# Changing a minibinder against the molybdopterin synthase catalytic subunit

The target was the molybdopterin synthase catalytic subunit from Gammaproteobacteria.

Target sequence: MQDVIEVQTEDFDQGALYDALRHDSLANGAIVTFSGLVRDFNQGHEVGDLFLEHYPAMTKVSLLNIVSAARARWHFGKVILIHRVGRLAQGEQIVFVGLTSAHRKDAFDGVQFIMDYLKTEAPFWKKESTSEGDKWVAASACDTQARLKWDKRDER

Starting binder: MSERIRRRARRIARGFLEAFEKGTLDFDALLESFAEAAKEFSPEELLQIWQEMLRLVGEASPEARKYFRFEI

A model of the two together, with the target as the first chain:
């Protein structure tokens, strides 16, 4: 089965994605999934809708490359990565990452690797609507540290 | 990576850094830069331009570089 890697404005059904992961997965006893949601980023301010910007053609290539890098490090059966873009309200789904493996450690590491790389490497821009207008949101230092731990493991 | 890609990345990085220092950052201007590059470069080459642009921005201004990551 080919990997399912999509960038889309439409919502997705996690149950259907899980069923797709599970279907005909005789050799892969572990399934790990992650779901990211739009949360309240109100650090003392009112927060409106999240708006994710991107340039579509290169965004898809970036996601393909991240999954390819994960497959070079671990052994997976199926991989599903769906990332939404555009206007997203609080509580809406942003991202789904799911994969299968014969080895539960590989499944956990793979999902964590993909998410850590998505948060720092995927070419998305995040802005929030406020009463004072739209503003860009800077990444946290914590995301940078999480990504850097995989760089040390990539050195061979 | 080709010199064509490096040259385009330097041009985009320079424009972004200039706007950042002046306080006139405009997301639409960045999108327009990549839309123009898309007339000459493949999606794979656009990603290389993006990555090199980020490297150049980070070398010049670690603070400016933070605007190209996002939080979940």

Every structure and every shift in binding described here was computed, not measured.

## 1. Leucine in place of Phe68

With leucine in place of the binder's Phe68, predicted affinity was similar to that of the start, which remained the running best. From helix 4, the phenylalanine had only grazed target Phe124 and Trp125, and leucine still grazed Phe124. The ring probably contributed little.

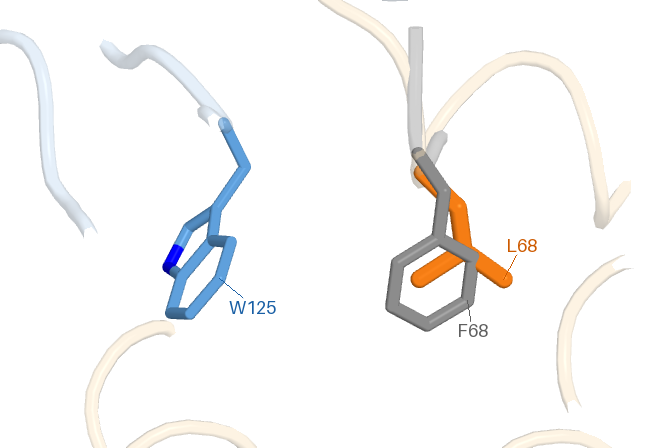
Leucine in place of Phe68 near target Trp125, with the old side chain gray, the new one orange and the target blue. Only one of the repeated predictions is pictured each time, with dashes for its possible hydrogen bonds; the text counts only contacts that most of the models share.

## 2. Tryptophan in place of Glu44, serine in place of Arg69

With these changes applied, modeled binding was maintained, and neither was kept. In helix 3, Trp44 lay against target Val61 and Asn65, where glutamate had only brushed Val61. In the binder's tail, Ser69 settled against target Thr120, which arginine had hardly reached. The added contacts brought no clear benefit.

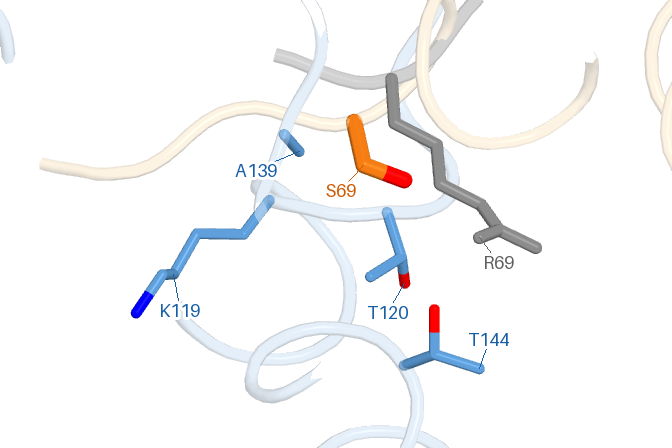
Serine in place of Arg69, with target Lys119, Thr120 and Ala139.

## 3. Tryptophan in place of Tyr67, phenylalanine in place of Ile72

This mutant was predicted to be a comparable hit to the running best, and was set aside. Trp67 extended helix 4's contact from target Trp136 to Val137 and Ala138. At the binder's C-terminus, Ile72 had met only target Gly36, whereas phenylalanine also reached Ile94, Val95, Met115 and Lys119. The contacts did not explain why this broader coverage made so little difference.

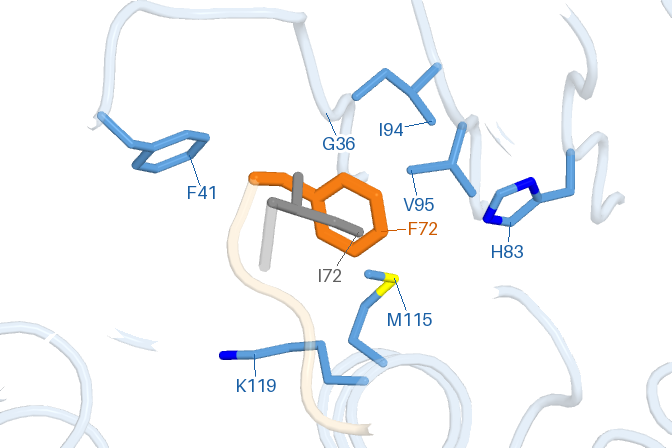
Phenylalanine in place of Ile72, with target Gly36, Ile94, Val95, Met115 and Lys119.

## 4. Tyrosine in place of Ile72

What this change did, basically, was boost predicted binding. Tyr72 left target Gly36 for a largely hydrophobic site made of His83, Ile94, Val95, Met115, Leu118 and Lys119, and hydrogen-bonded to His83. Binder Phe70 also gained a backbone hydrogen bond with target Lys119.

Phenylalanine had reached much of the same site, so the hydroxyl plausibly made the difference, although that mutant carried a second change. Tyr72 was carried forward.

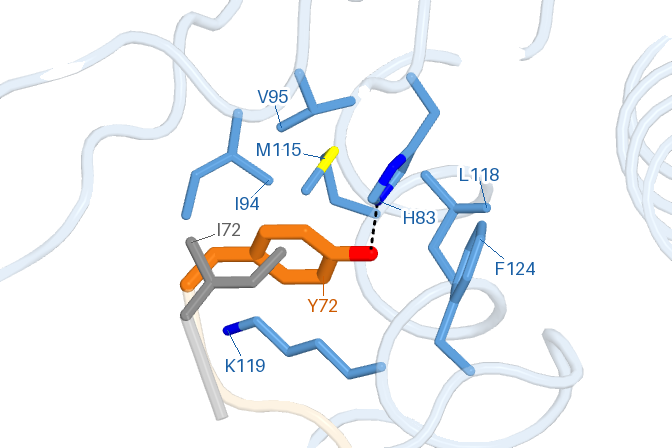
Tyrosine in place of Ile72, with target His83, Ile94, Val95, Met115, Leu118 and Lys119.

## 5. Glutamate in place of Tyr67, leucine in place of Phe68

In this mutant, computed binding was enhanced, and both changes were kept. Tyr67 had rested against target Trp136, Val137 and Ala138. Glutamate instead hydrogen-bonded to the backbone of target Ala139 and Ser140 and to the Ser140 side chain, while Leu68 stayed marginal. Elsewhere, binder Asp28 gained a hydrogen bond to target Trp136 and no longer sat near the like-charged Glu53.

A carboxylate suits a loop offering backbone amides and a hydroxyl. Since Leu68 alone had been neutral in the starting binder, Glu67 seemed the likelier contributor.

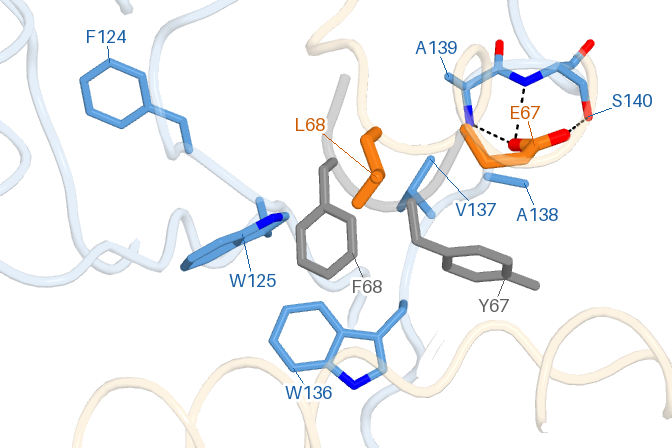
Glutamate in place of Tyr67 and leucine in place of Phe68, with target Trp125 and Trp136 through Ser140.

## 6. Glutamate in place of Asp28, serine in place of Phe34

The modeled complex suggested that these helix 2 changes loosened binding versus the running best, so they were dropped. Glu28 exchanged the hydrogen bond to target Trp136 for a salt bridge with Lys127. Ser34 hydrogen-bonded to target Tyr55 but gave up phenylalanine's contact with Met58, and binder Ala38 and Leu46 lost touch with that tyrosine. The new polar bonds may not have repaid the lost hydrophobic contact, though neither change was tested alone.

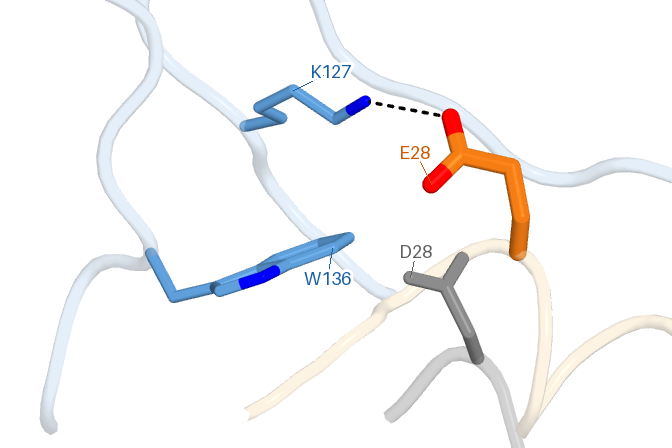
Glutamate in place of Asp28, with target Lys127 and Trp136.

## 7. Proline in place of Phe27, histidine in place of Leu47

This binder was predicted to be a stronger hit, and became the running best. Phe27 had leaned on target Trp125 and Trp136. Pro27 nestled against target Lys127, Asp134, Lys135 and Trp136, and its backbone hydrogen-bonded to Trp125. It sat at the start of helix 2, where proline is generally well tolerated.

In helix 3, His47 lost leucine's contact with target Met58, kept Val61 and Ser62, and hydrogen-bonded to Ser62 and Asn65. Either change could have supplied the gain.

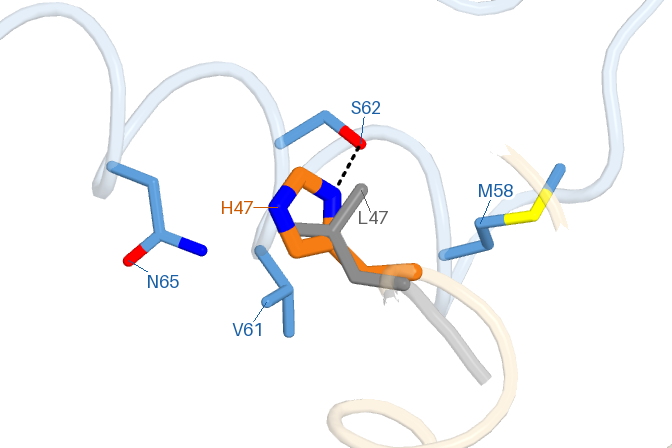
Histidine in place of Leu47, with target Met58, Val61, Ser62 and Asn65.

## 8. Valine in place of Asp26, proline in place of Leu31

What this pair did was sharply reduce predicted binding, and it was discarded. Binder loop position 26 made little contact either way. Leu31, however, had covered target Glu53, Tyr55 and Trp125, and proline retained only Trp125. Binder Pro27 also lost its hydrogen bond to that tryptophan. Proline lacks an amide hydrogen, so this far into helix 2 it may have distorted the helix as well.

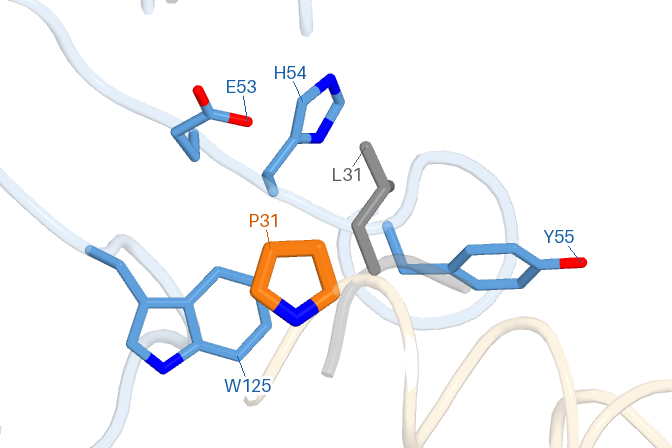
Proline in place of Leu31, with target Glu53, Tyr55 and Trp125.

## 9. Phenylalanine in place of Pro43

In this mutant, computed binding was greatly diminished, so Pro43 stayed. At the start of helix 3, proline had sat against target Ala57. Phenylalanine kept that contact and added Tyr55, but binder Pro27 and Asp28 lost contact with target Lys135 and Asp134, respectively. Perhaps the bulky ring nudged the binder out of position, or the helix needed proline's rigidity.

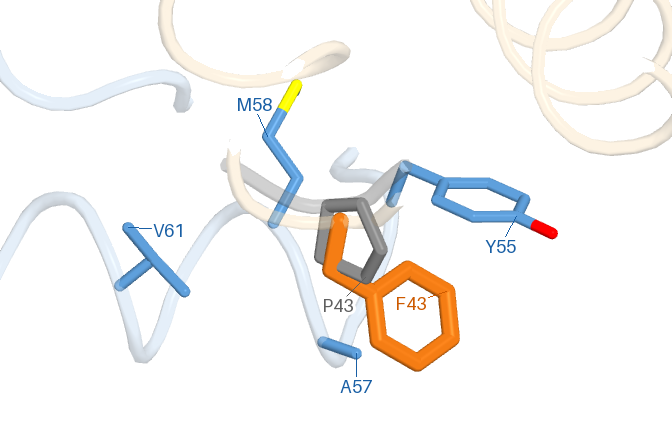
Phenylalanine in place of Pro43, with target Tyr55 and Ala57.

## 10. Lysine in place of Arg4, tyrosine in place of Glu67

Predicted affinity for this mutant was lower than for the running best, and neither change was kept. Position 4, in helix 1, had no steady target contact with either residue. Tyr67 spread over target Trp136, Val137 and Ala138 but lacked glutamate's hydrogen bond to the Ala139 backbone. Together with mutant 5, this suggested a preference for glutamate here, though an indirect effect of Lys4 remained possible.

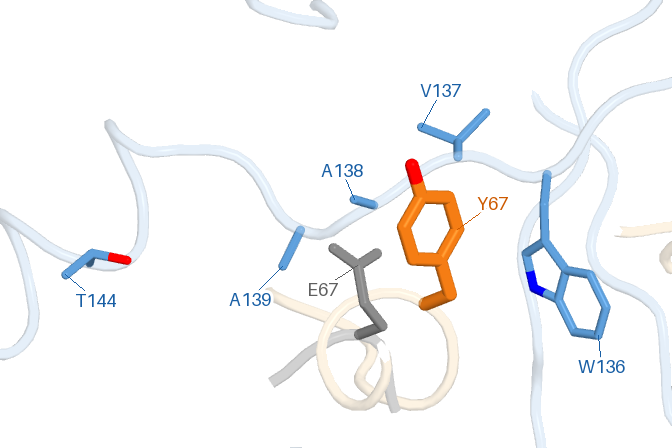
Tyrosine in place of Glu67, with target Trp136, Val137, Ala138 and Ala139.

## 11. Glutamine in place of Leu31, lysine in place of Leu46

With these changes applied, expected binding was greatly reduced, and the running best stood. Leu31 had contacted target Glu53, Tyr55 and Trp125, while Leu46 in helix 3 had contacted target Tyr55 and Met58. The mutant could not be placed reliably, so its contacts were unknown. Burying a polar and a charged side chain against this mostly hydrophobic surface was probably costly.

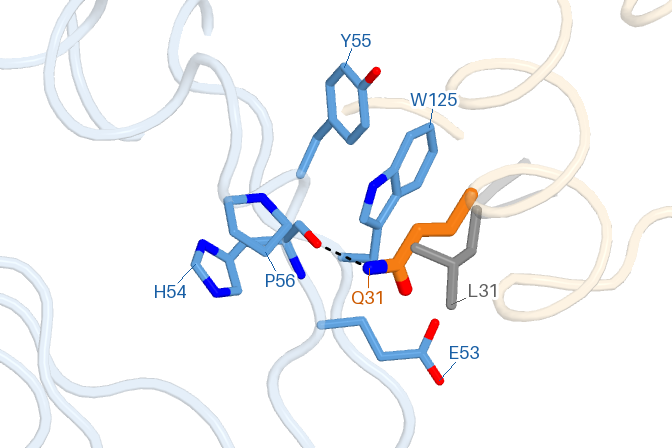
Glutamine in place of Leu31, with target Glu53, Tyr55 and Trp125.

## 12. Tyrosine in place of Leu25, tryptophan in place of Glu71

This binder was predicted to be a far weaker hit than the running best, and was dropped. In the loop before helix 2, Leu25 had pressed against target Trp136, which tyrosine only skimmed. Binder Phe16 also lost that tryptophan, and Pro27 lost its bond to target Trp125. In the tail, Trp71 reached target Phe41 and Lys126 but sacrificed glutamate's salt bridge with Lys119. The damage could have come from either site.

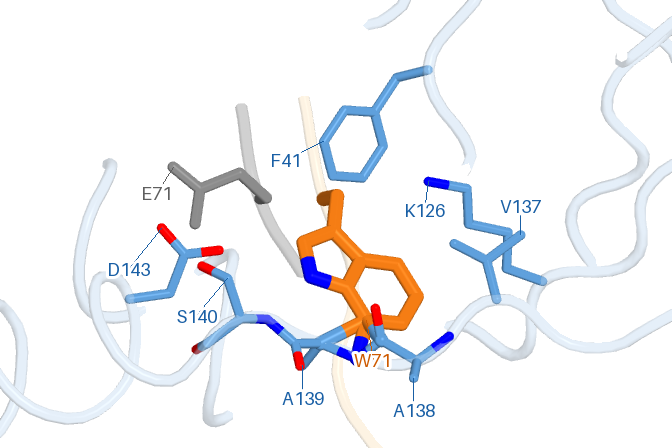
Tryptophan in place of Glu71, with target Phe41 and Lys126.

## 13. Histidine in place of Gln51, lysine in place of Leu54

What these helix 3 changes did was cut predicted binding severely, so neither was kept. His51, like glutamine, scarcely met target Glu121. Leu54 had rested against that glutamate, whereas lysine formed a salt bridge with it and hydrogen-bonded to the backbone of target Thr120 and Glu121. These attractive-looking contacts did not explain the result. One possibility was that stripping water from the lysine cost more than they returned.

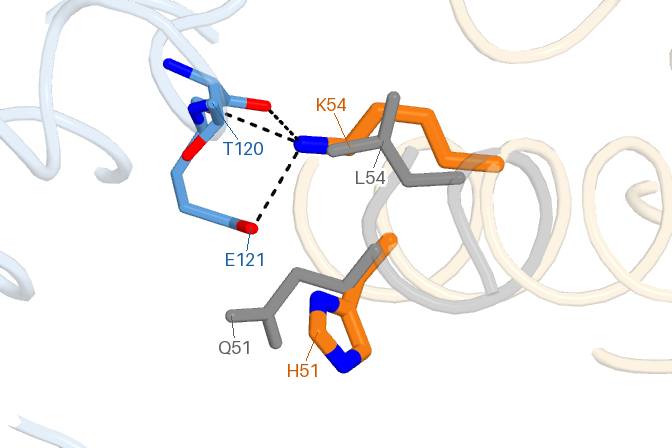
Histidine in place of Gln51 and lysine in place of Leu54, with target Thr120 and Glu121.

## 14. Valine in place of Leu25

In this mutant, modeled binding was greatly diminished, and Leu25 stayed. Valine still touched target Trp136, but binder Phe16 no longer did, and Pro27 lost both its bond to target Trp125 and its contact with Lys135. The same losses had accompanied tyrosine here. With a larger and a smaller residue giving the same pattern, leucine's particular shape seemed to hold its neighbors in position.

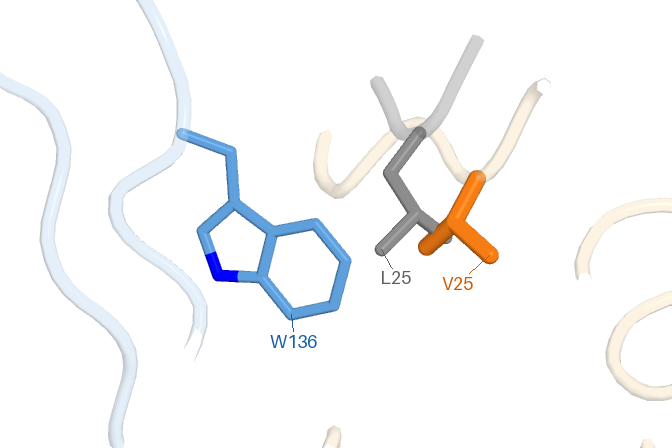
Valine in place of Leu25, with target Trp136.

## 15. Threonine in place of Arg65

The modeled complex suggested that this helix 4 change left binding about level with the running best, and it was not kept. Arginine had hydrogen-bonded to the backbone of target Thr120, while threonine made no steady contact. The binder shifted, losing contacts at Phe16 and Pro27 but gaining hydrogen bonds from Glu44 to target Asn65 and from Trp50 to the backbone of target Ala122. Gains and losses may have canceled.

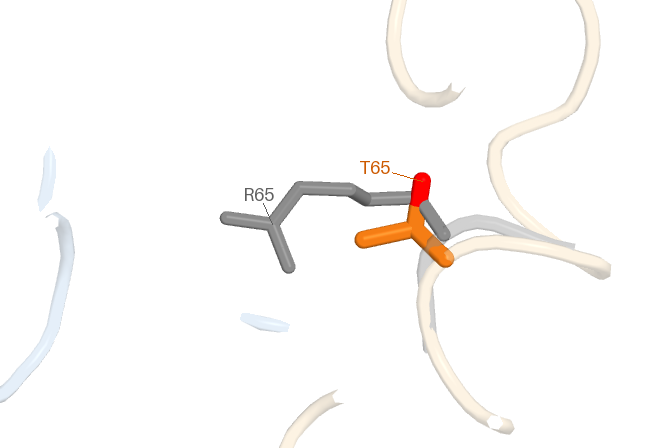
Threonine in place of Arg65, with the old binder laid onto the new pose and no target residue close enough to draw.

## 16. Leucine in place of His47, leucine in place of Gln51

Predicted affinity for this mutant was higher than for the running best, and both changes were carried forward. Leu47 gave up histidine's hydrogen bonds to target Ser62 and Asn65 but stayed against Val61 and Ser62. Leu51 lay against target Glu121, which glutamine had hardly reached.

Leucine favors helices and can cover the nonpolar stem of a glutamate, either of which may have helped. The changes were not separated, but the histidine's bonds appeared dispensable.

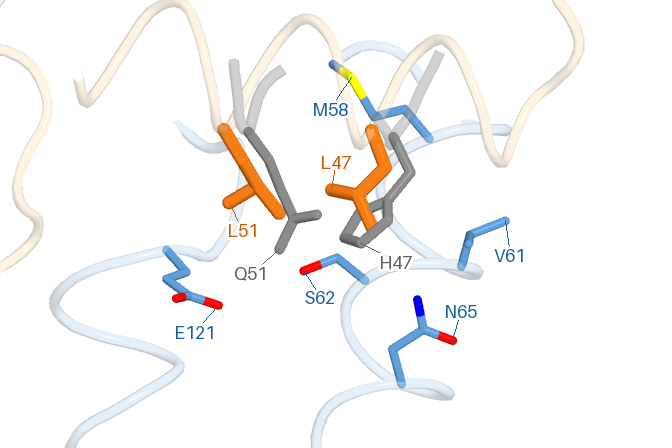
Leucine in place of both His47 and Gln51, with target Val61, Ser62, Asn65 and Glu121.

## 17. Glutamine in place of Phe70, phenylalanine in place of Tyr72

With these tail changes applied, predicted binding fell steeply, and both were rejected. Phe70 had lain against target Leu52, Ile94 and Lys126, and Tyr72 had hydrogen-bonded to target His83. No dependable pose emerged for the mutant. Removing a hydrophobic ring and the hydroxyl together presumably unmoored the tail, though their shares could not be told apart.

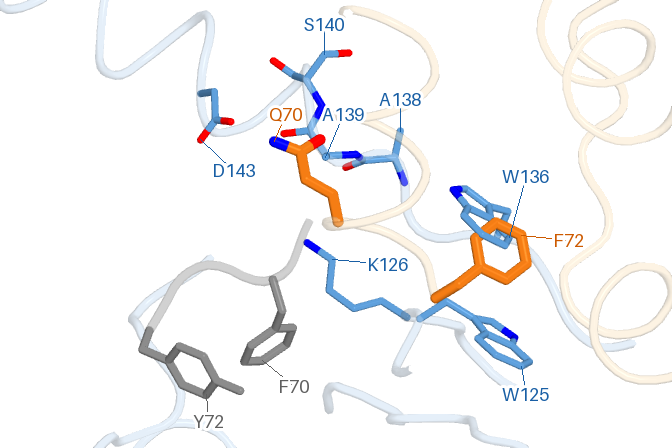
Glutamine in place of Phe70 and phenylalanine in place of Tyr72, laid onto the earlier design's pose, with target Trp125, Lys126 and Trp136.

## The resulting design

The overall best was mutant 16, predicted to bind far better than the start, with a confidently modeled interface. It differed from the starting binder by Pro27, Leu51, Glu67, Leu68 and Tyr72.

Final binder: MSERIRRRARRIARGFLEAFEKGTLDPDALLESFAEAAKEFSPEELLQIWLEMLRLVGEASPEARKELRFEY

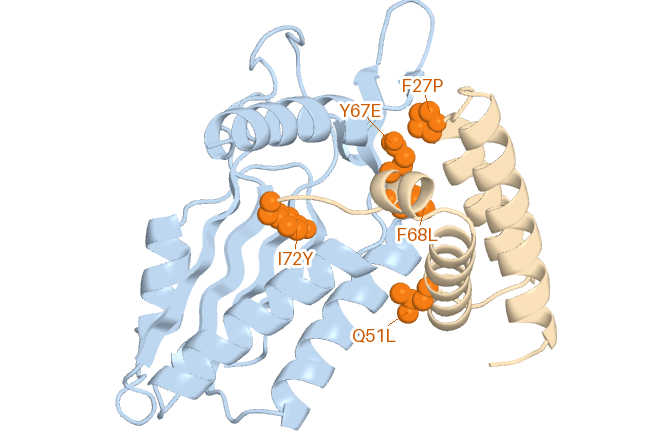
The whole final complex, with the target pale blue, the binder pale orange and the side chains that differ from the start as orange spheres.

## What this target wanted from a binder

The predictions favored a hydrophobic center, with binder Leu31, Phe34, Leu46 and Trp50 covering target Tyr55, Met58 and Trp125. Alongside, they favored leucine at binder position 47, against target Val61, and at 51 and 54, against target Glu121. Around target Trp136, the preferred binder combination was Leu25 with Pro27, although the proline was never tested alone.

Polar groups were favored at specific spots: binder Glu67 bonding to the target backbone at Ala139, and Tyr72 filling a hydrophobic site while bonding to target His83. The preferred tail also kept the aromatic Phe70 and the acidic Glu71, which paired with target Lys119.

The predictions disfavored mutants with polar or charged residues at binder positions 31, 34, 46, 54 or 70, or with proline at 31, though all of these came as paired changes. The clearest things to avoid, each tested alone, were valine in place of Leu25 and phenylalanine in place of Pro43. Extra contacts or a new salt bridge did not reliably mean better predicted binding.